The binder covered a helical surface on the target, a bacterial transcriptional activator domain-containing protein from Cloacibacillus, where nonpolar side chains lay among acidic and basic ones. Nothing here rests on a binding measurement; every structure and every effect was predicted.

Target sequence: MNVKVKVIGTPSIEINGEALRLPLKKAEAIVYYLAIEGRASREKLASIFWGTKDENSAYNNFRNALYLLKQYFPKDSIIADRRYVSAAGFSCDLDIIDRISDVDTPLPQCLSDELLKGFDIPECADFGNWLLIAKSQFKTRVTEKLKTRITACYDSQDEDNLESSLEMLIAADPFDEDSTLELMDIYFKRRGAAKASTLFREYKRRLSEQHPENRTAK

Starting binder, a 63-residue minibinder: MFLFYLFRNDKDGFRREVKKLILDFYEVLDEMLESGNPSDRDLQDLYESYEAEFLEIYRRFQR

Co-folded model of the target and the binder:
Amino acid sequence: MNVKVKVIGTPSIEINGEALRLPLKKAEAIVYYLAIEGRASREKLASIFWGTKDENSAYNNFRNALYLLKQYFPKDSIIADRRYVSAAGFSCDLDIIDRISDVDTPLPQCLSDELLKGFDIPECADFGNWLLIAKSQFKTRVTEKLKTRITACYDSQDEDNLESSLEMLIAADPFDEDSTLELMDIYFKRRGAAKASTLFREYKRRLSEQHPENRTAK
Amino acid sequence: MFLFYLFRNDKDGFRREVKKLILDFYEVLDEMLESGNPSDRDLQDLYESYEAEFLEIYRRFQR
């Protein structure tokens, strides 16, 4: 039994190699929420997705969504007790993030993609707020792991891996001055003055388009 | 290349001066490439002048 959940970029669900299309978008969102958070209280899920309803209606709608999920998902893959719901045995693309600090792990191109790209539930304000925070936490986690990897690349003098790791870091966080200066130095040495200068020009342009109070340099 | 690695754990004063130096270098380099046709010697001379300035900064923070 094989549940695969993709949350980096355009999200999707596969069960036993076949794409899953759920008939309820809030049920789909519960799957992504559980894949990202690991577990959630029943109260939290009812509040996030049915918060405009009275308490009894919210719990009833949540129970119906959970029942729907259990019909589509393998036995024991969505575990619910009195207070909590959790995902078990999900293969999630988010798992790669913990491995990218190891220089031997190939960097997937999706790391610069947005979490849950193009997925929203506009009528659920609490879900929208959670999603904004989740996207920000995803970016922070990716950039932190990439910085660890980059340090390891310097330690091992792995120039090809260092360059590609810095390129990914800057794609994920284009305003990180230290990393941009590092990549410019690598380009100057390995690729030529013109490539380094082009990166510098693009960085200056990005800064001029940012909020003026947050100009860096020191 | 090693400049940023060597100074990741250094004091903010050193890092600040090195960052300013690197940004100044690229300002001049960008102007040379955009408005001129610099020779390889012109580029090497620019690099060597900034490398010399870096070494002066480095020595000041050795103590």

Below, residues numbered 150 and higher belong to the target, and all others to the binder.

Trial 1 combined F4L in the first helix with L33F in the second. F4 had rested against L181, E182 and D185, while L33 only grazed A193, A194 and S197. In the computational screen, the pair was predicted to leave binding about unchanged. F33 sat more firmly on its patch, but L4 kept only a light touch on L181, so a gain and a loss may have cancelled. The starting design stayed.

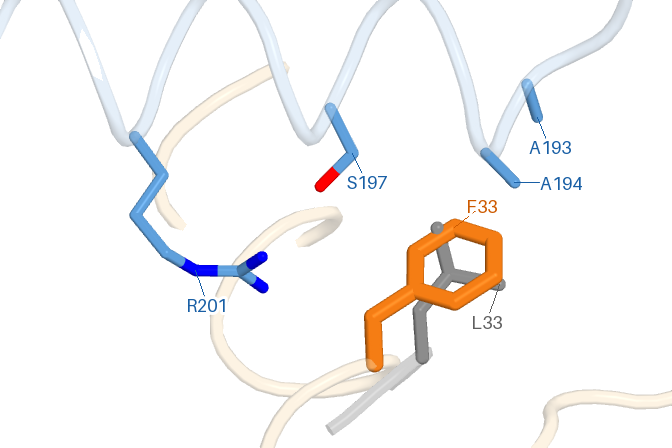
L33F beside A193, A194, S197 and R201, with the old side chain gray, the new one orange and the target's residues blue. Throughout, dashed lines are the polar contacts of just the one model drawn; the discussion ignores those that don't recur across predictions.

Trial 2 made M1L in the opening loop and L23M in the second helix. M1 had lain against Y154, I186 and K189, with a backbone hydrogen bond to D185, and L23 against L181. The variant was modelled to bind about as tightly as the starting design and was not kept. L1 only brushed D185 and K189, and M23 moved to F200, apparently trading one nonpolar partner for another.

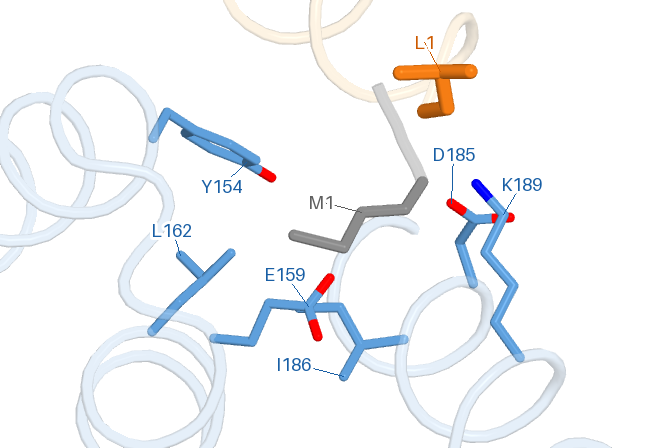
M1L with Y154, D185, I186 and K189.

Trial 3 paired R8I in the first helix with R15Y in the second. R8 had lightly touched Y154 and E182, and R15 formed a salt bridge with D178. Together they seemed strongly unfavorable to predicted binding and were dropped. The binder could not be placed reliably. Removing positive charges near acidic residues may have hurt, but neither mutation could be singled out.

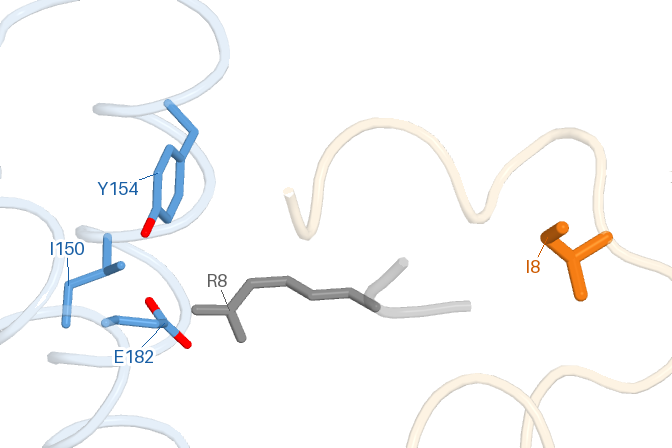
R8I, laid onto the earlier design's pose, near I150, Y154 and E182.

Trial 4 changed the second helix with R16Q and L33K. R16 had leaned on K218, and L33 had skimmed A193, A194 and S197. The computed consequence was a large loss, and the pair was discarded. No dependable pose emerged. A charged lysine may have suited the small, uncharged patch poorly, though R16Q could also have contributed.

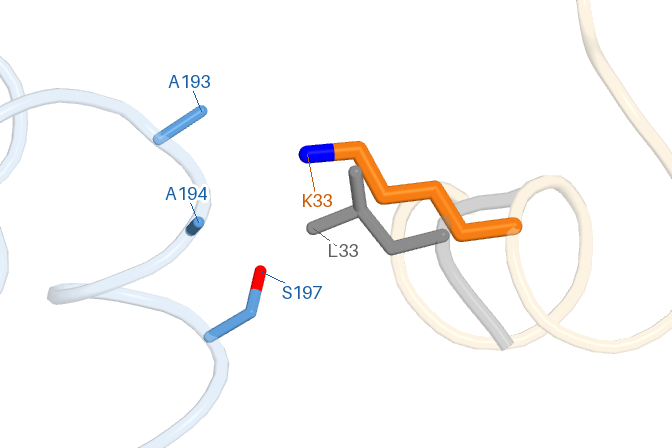
L33K with A193, A194 and S197.

Trial 5 introduced F2I in the loop and Y26F in the second helix. F2 had scarcely reached D185, whereas Y26 lay against M184, A196 and F200 and hydrogen bonded to the backbone of M184. These mutations were predicted to make little difference and were not retained. I2 had no lasting contact. F26 kept the tyrosine's nonpolar partners and added F188, suggesting that the hydroxyl was dispensable.

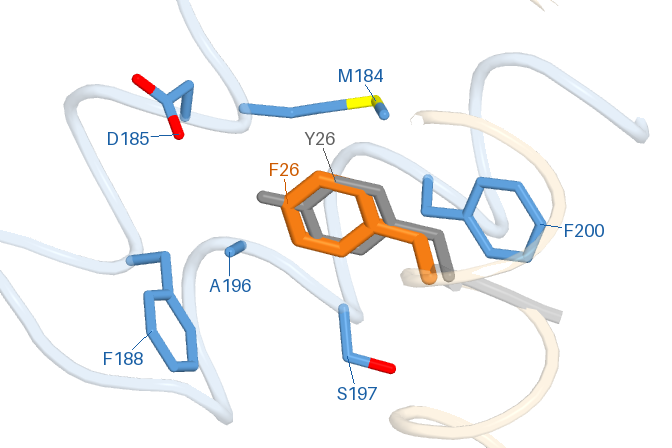
Y26F among M184, F188, A196 and F200.

Trial 6 tested F4M with Y26Q, replacing the ring against L181, E182 and D185 and the ring against M184, A196 and F200. This variant was expected to bind far less tightly than the starting design, which remained the best. Its position on the target was uncertain. Glutamine may have put a polar amide into nonpolar surroundings, although the change at position 4 confounded that reading.

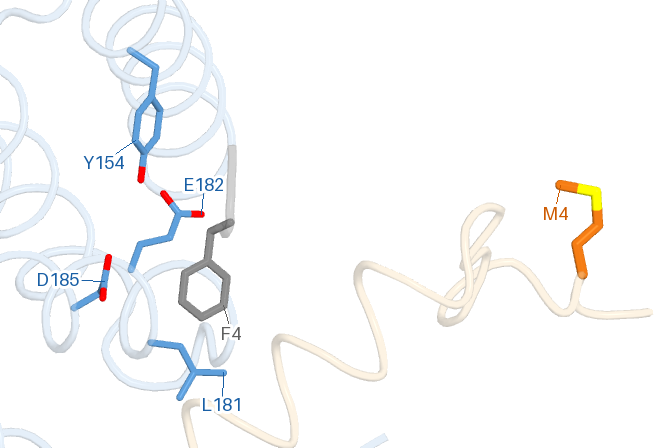
F4M, laid onto the earlier design's pose, with Y154, L181, E182 and D185.

Trial 7 made R8S and R16K, altering the arginine that brushed Y154 and E182 and the one against K218. The pair appeared inconsequential for predicted binding and was left behind. Neither new residue held a steady contact, so neither arginine seemed essential in this pose.

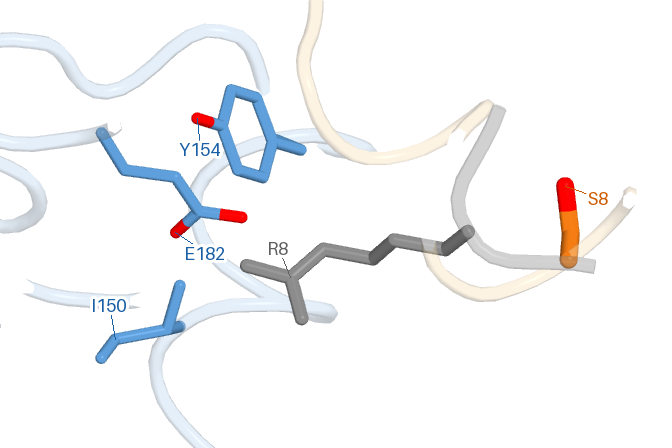
R8S near I150, Y154 and E182.

Trial 8 brought in M1D and Y5D. M1 had touched Y154, D185, I186 and K189, while Y5, in the first helix, had no consistent partner. The modelled effect was a loss, and the starting design stood. D1 formed a salt bridge with K189 but gave up methionine's other contacts, and D5 found none. Added negative charge near E182 and D185 may have outweighed the new bridge.

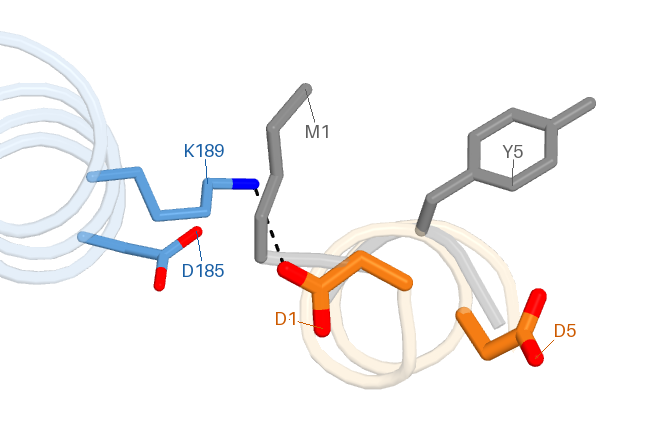
M1D and Y5D, with the old binder laid onto the new pose, near D185 and K189.

Trial 9 combined K19R and V28T in the second helix. K19 had bridged to D178 and rested on L181, and V28 had no steady contact. The screen predicted stronger binding, making this the best design so far. R19 lay against E177 and formed a salt bridge with it, while T28 stayed off the target. Arginine's reach and broad charged group plausibly suited this acidic edge, though it was not tested alone.

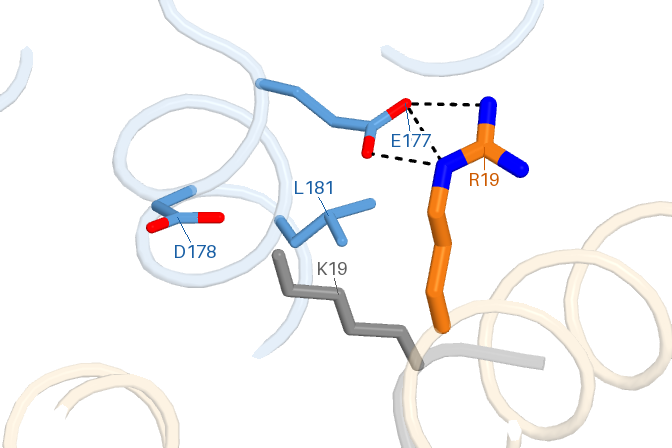
K19R with E177, D178 and L181.

Trial 10 added F7K in the first helix and R15Y. F7 had covered D178 and L181, and R15 had paired with D178. The variant's computed binding roughly matched the best design so far, so it was not adopted. K7 only grazed T151, but Y15 rested on D178 and hydrogen bonded to it and E177, perhaps replacing the salt bridge. This shifted suspicion for trial 3 toward R8I or the combination, although the background had changed.

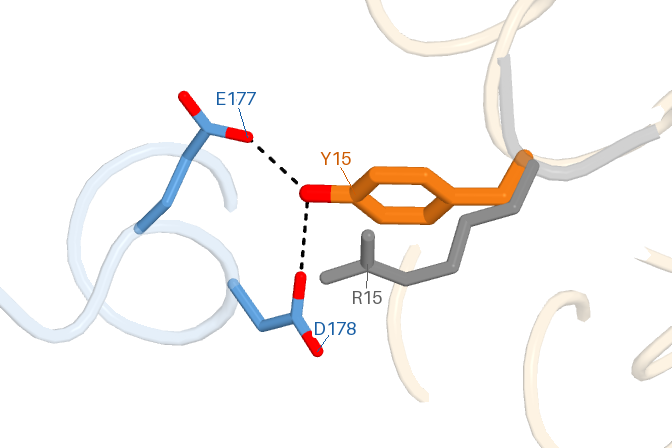
R15Y with E177 and D178.

Trial 11 joined F7W to Y26P. F7 had lain on D178 and L181, and Y26 on M184, A196 and F200, with hydrogen bonds to the backbone of M184 and D185. The pair looked highly unfavorable to modelled binding and was rejected. The pose shifted, leaving W7 just reaching T151 and P26 against L181 and F200, and the R15 salt bridge vanished. Proline lacks the backbone hydrogen that a helix needs and may have distorted this one, but tryptophan could have shared responsibility.

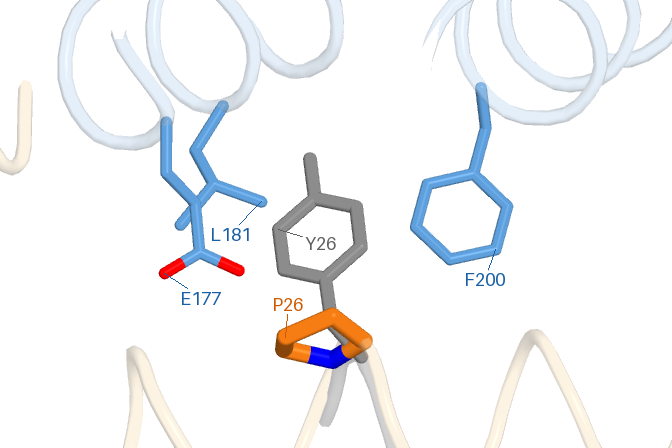
Y26P, with the old binder laid onto the new pose, near E177, L181 and F200.

Trial 12 made F2Y and, in the second helix, D30V. F2 had brushed E182 and K189, while D30 hydrogen bonded to S197 and bridged to R201. The predicted consequence was a gain, and both mutations were carried forward. Y2 lay against D178 and L181, hydrogen bonding to D178 and, through its backbone, to E182. V30 nestled against S197, F200 and R201. The new hydroxyl, the nonpolar contact beside F200, or both may have repaid the lost salt bridge.

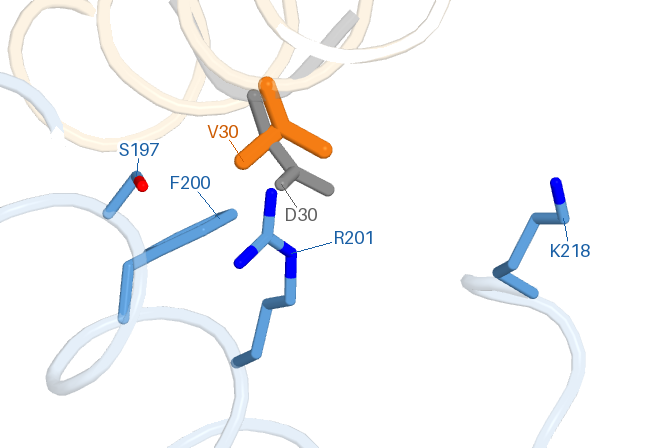
D30V with S197, F200 and R201.

Trial 13 combined F7W with L29W in the second helix. F7 by then rested on T151, and L29 on F188 and A193. This variant was predicted to bind much less tightly than the best design so far and was set aside. W7 lay on D178, L181 and E182, and W29 kept leucine's partners while hydrogen bonding to S197. However, the pose moved and Y2 lost its hold on D178. The bulky rings may have displaced the binder despite their own contacts.

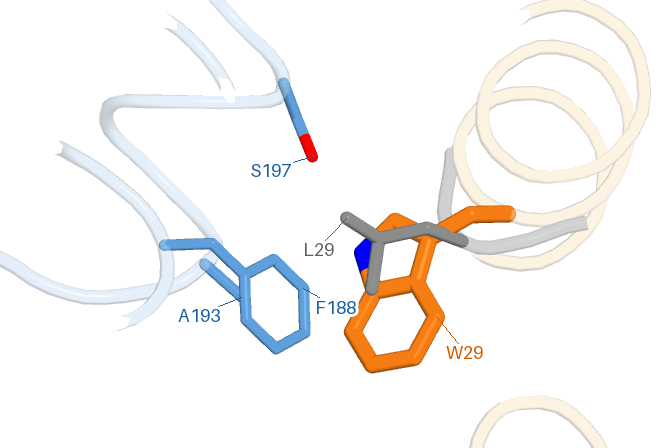
L29W with F188, A193 and S197.

Trial 14 changed the second helix with I22S and Y26G. I22 had touched L181, and Y26 still lay on M184, A196 and F200, hydrogen bonded to the M184 backbone. The pair appeared favorable to predicted binding and gave the new best design so far. S22 stayed against L181, while G26 only skimmed M184 and F200. The pose shifted, and Y2 exchanged its hydrogen bond to D178 for one to E159, also reaching I186. Smaller side chains may have let the binder settle differently, which the local contacts alone would not have suggested.

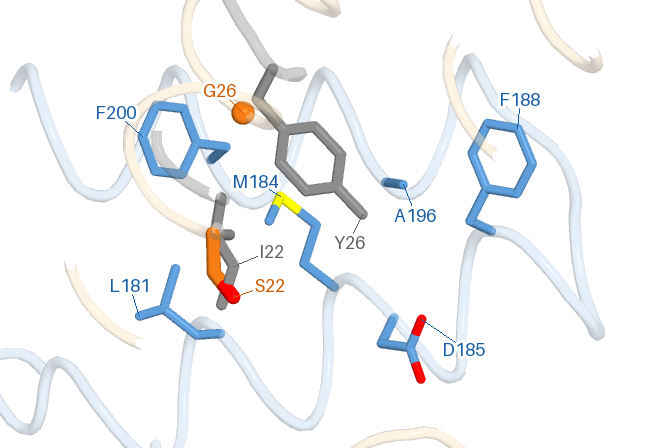
I22S and Y26G with L181, M184, F188, A196 and F200.

Trial 15 tested Y2F and L33V. Y2 had lain among Y154, E159, I186 and K189, hydrogen bonded to E159, and L33 had rested on A193. Binding was computed to stay about level, and neither mutation was kept. F2 only grazed D185, V33 moved to S197, and L43 gained contact with F188. The tyrosine's contacts therefore seemed replaceable.

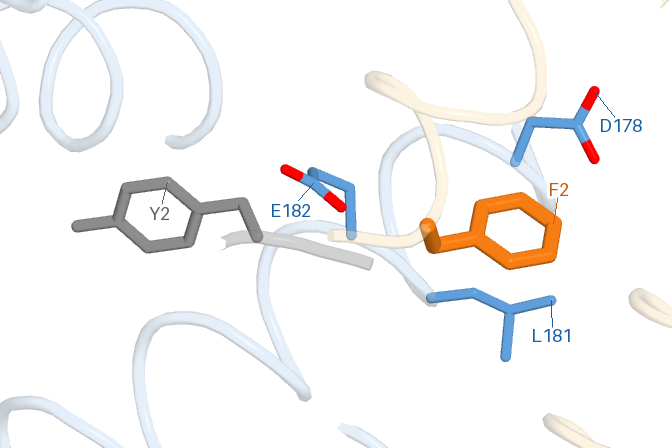
Y2F, with the old binder laid onto the new pose, near D178, L181 and E182.

Trial 16 paired R8L with V30L. R8 now lay along T151 and Y154 and bridged to D155, and V30 sat against S197, F200 and R201. The variant was modelled to bind less tightly than the best design so far and was dropped. L30 kept valine's partners, but L8 had no stable contact, and Y2 left E159 and I186. Losing the arginine's anchorage in this pose was the likelier cause, though it was not isolated.

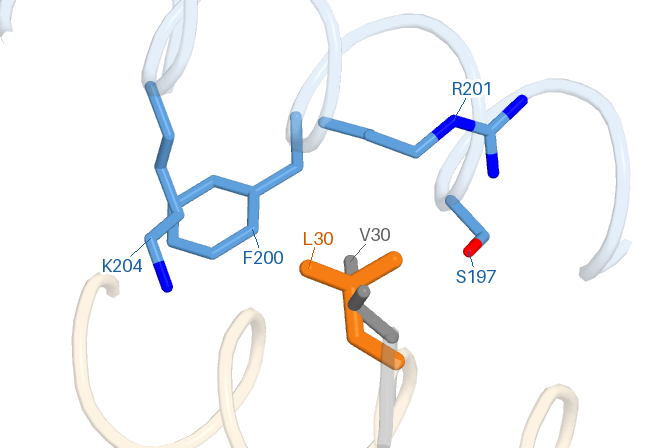
V30L with S197, F200, R201 and K204.

Trial 17 made M1Q and L33V. M1 had hydrogen bonded through its backbone to K189, and L33 had touched A193. The pair seemed to matter little for predicted binding and was not taken up. Q1 preserved the bond, as might be expected of a backbone contact, and V33 again settled on S197.

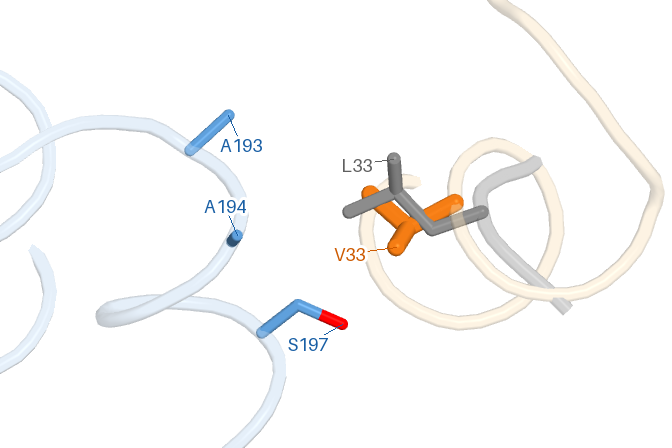
L33V with A193, A194 and S197.

Trial 18 combined E27D in the second helix with E48A in the third. E27 had rested on F200 and bridged to K204, while E48 had no regular partner. The computed result was no real difference, and the best design so far stood. D27 lost F200 but kept the salt bridge, suggesting that charge mattered more than length. A48 stayed off the target.

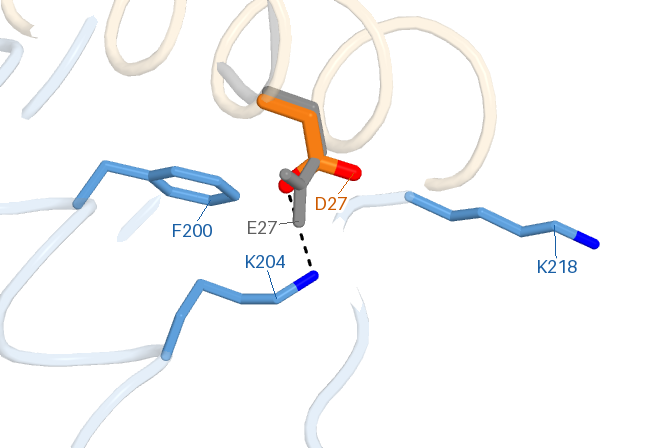
E27D with F200 and K204.

The best design overall came from trial 14 and carried F2Y, K19R, I22S, Y26G, V28T and D30V. It was predicted to bind far better than the start, with a confidently modelled interface.

Final binder: MYLFYLFRNDKDGFRREVRKLSLDFGETLVEMLESGNPSDRDLQDLYESYEAEFLEIYRRFQR

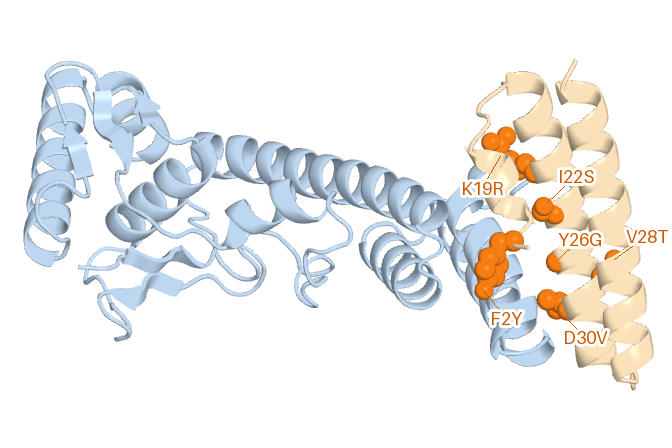
The final complex, with the target pale blue, the binder pale orange and the side chains that differ from the start as orange spheres.

For this target, the predictions favored a largely nonpolar second helix face, with binder L23, F25, L29, V30 and L33 covering L181, M184, F188, A193, A196 and F200. Small residues at 22 and 26 were favored as a pair. Around that center, charges complemented the target: R8 met D155, R19 met E177 and D178, an acid at 27 met K204, and E34 met R201. Aromatic Y2, F4 and Y47 covered the region around Y154, D185 and K189, although positions 2 and 4 tolerated some substitution.

The predictions disfavored variants with acids at 1 and 5, isoleucine or leucine at 8, tryptophan at 7 or 29, glutamine or proline at 26, or lysine at 33. Each came with a second mutation, so these were cautions rather than separately established effects.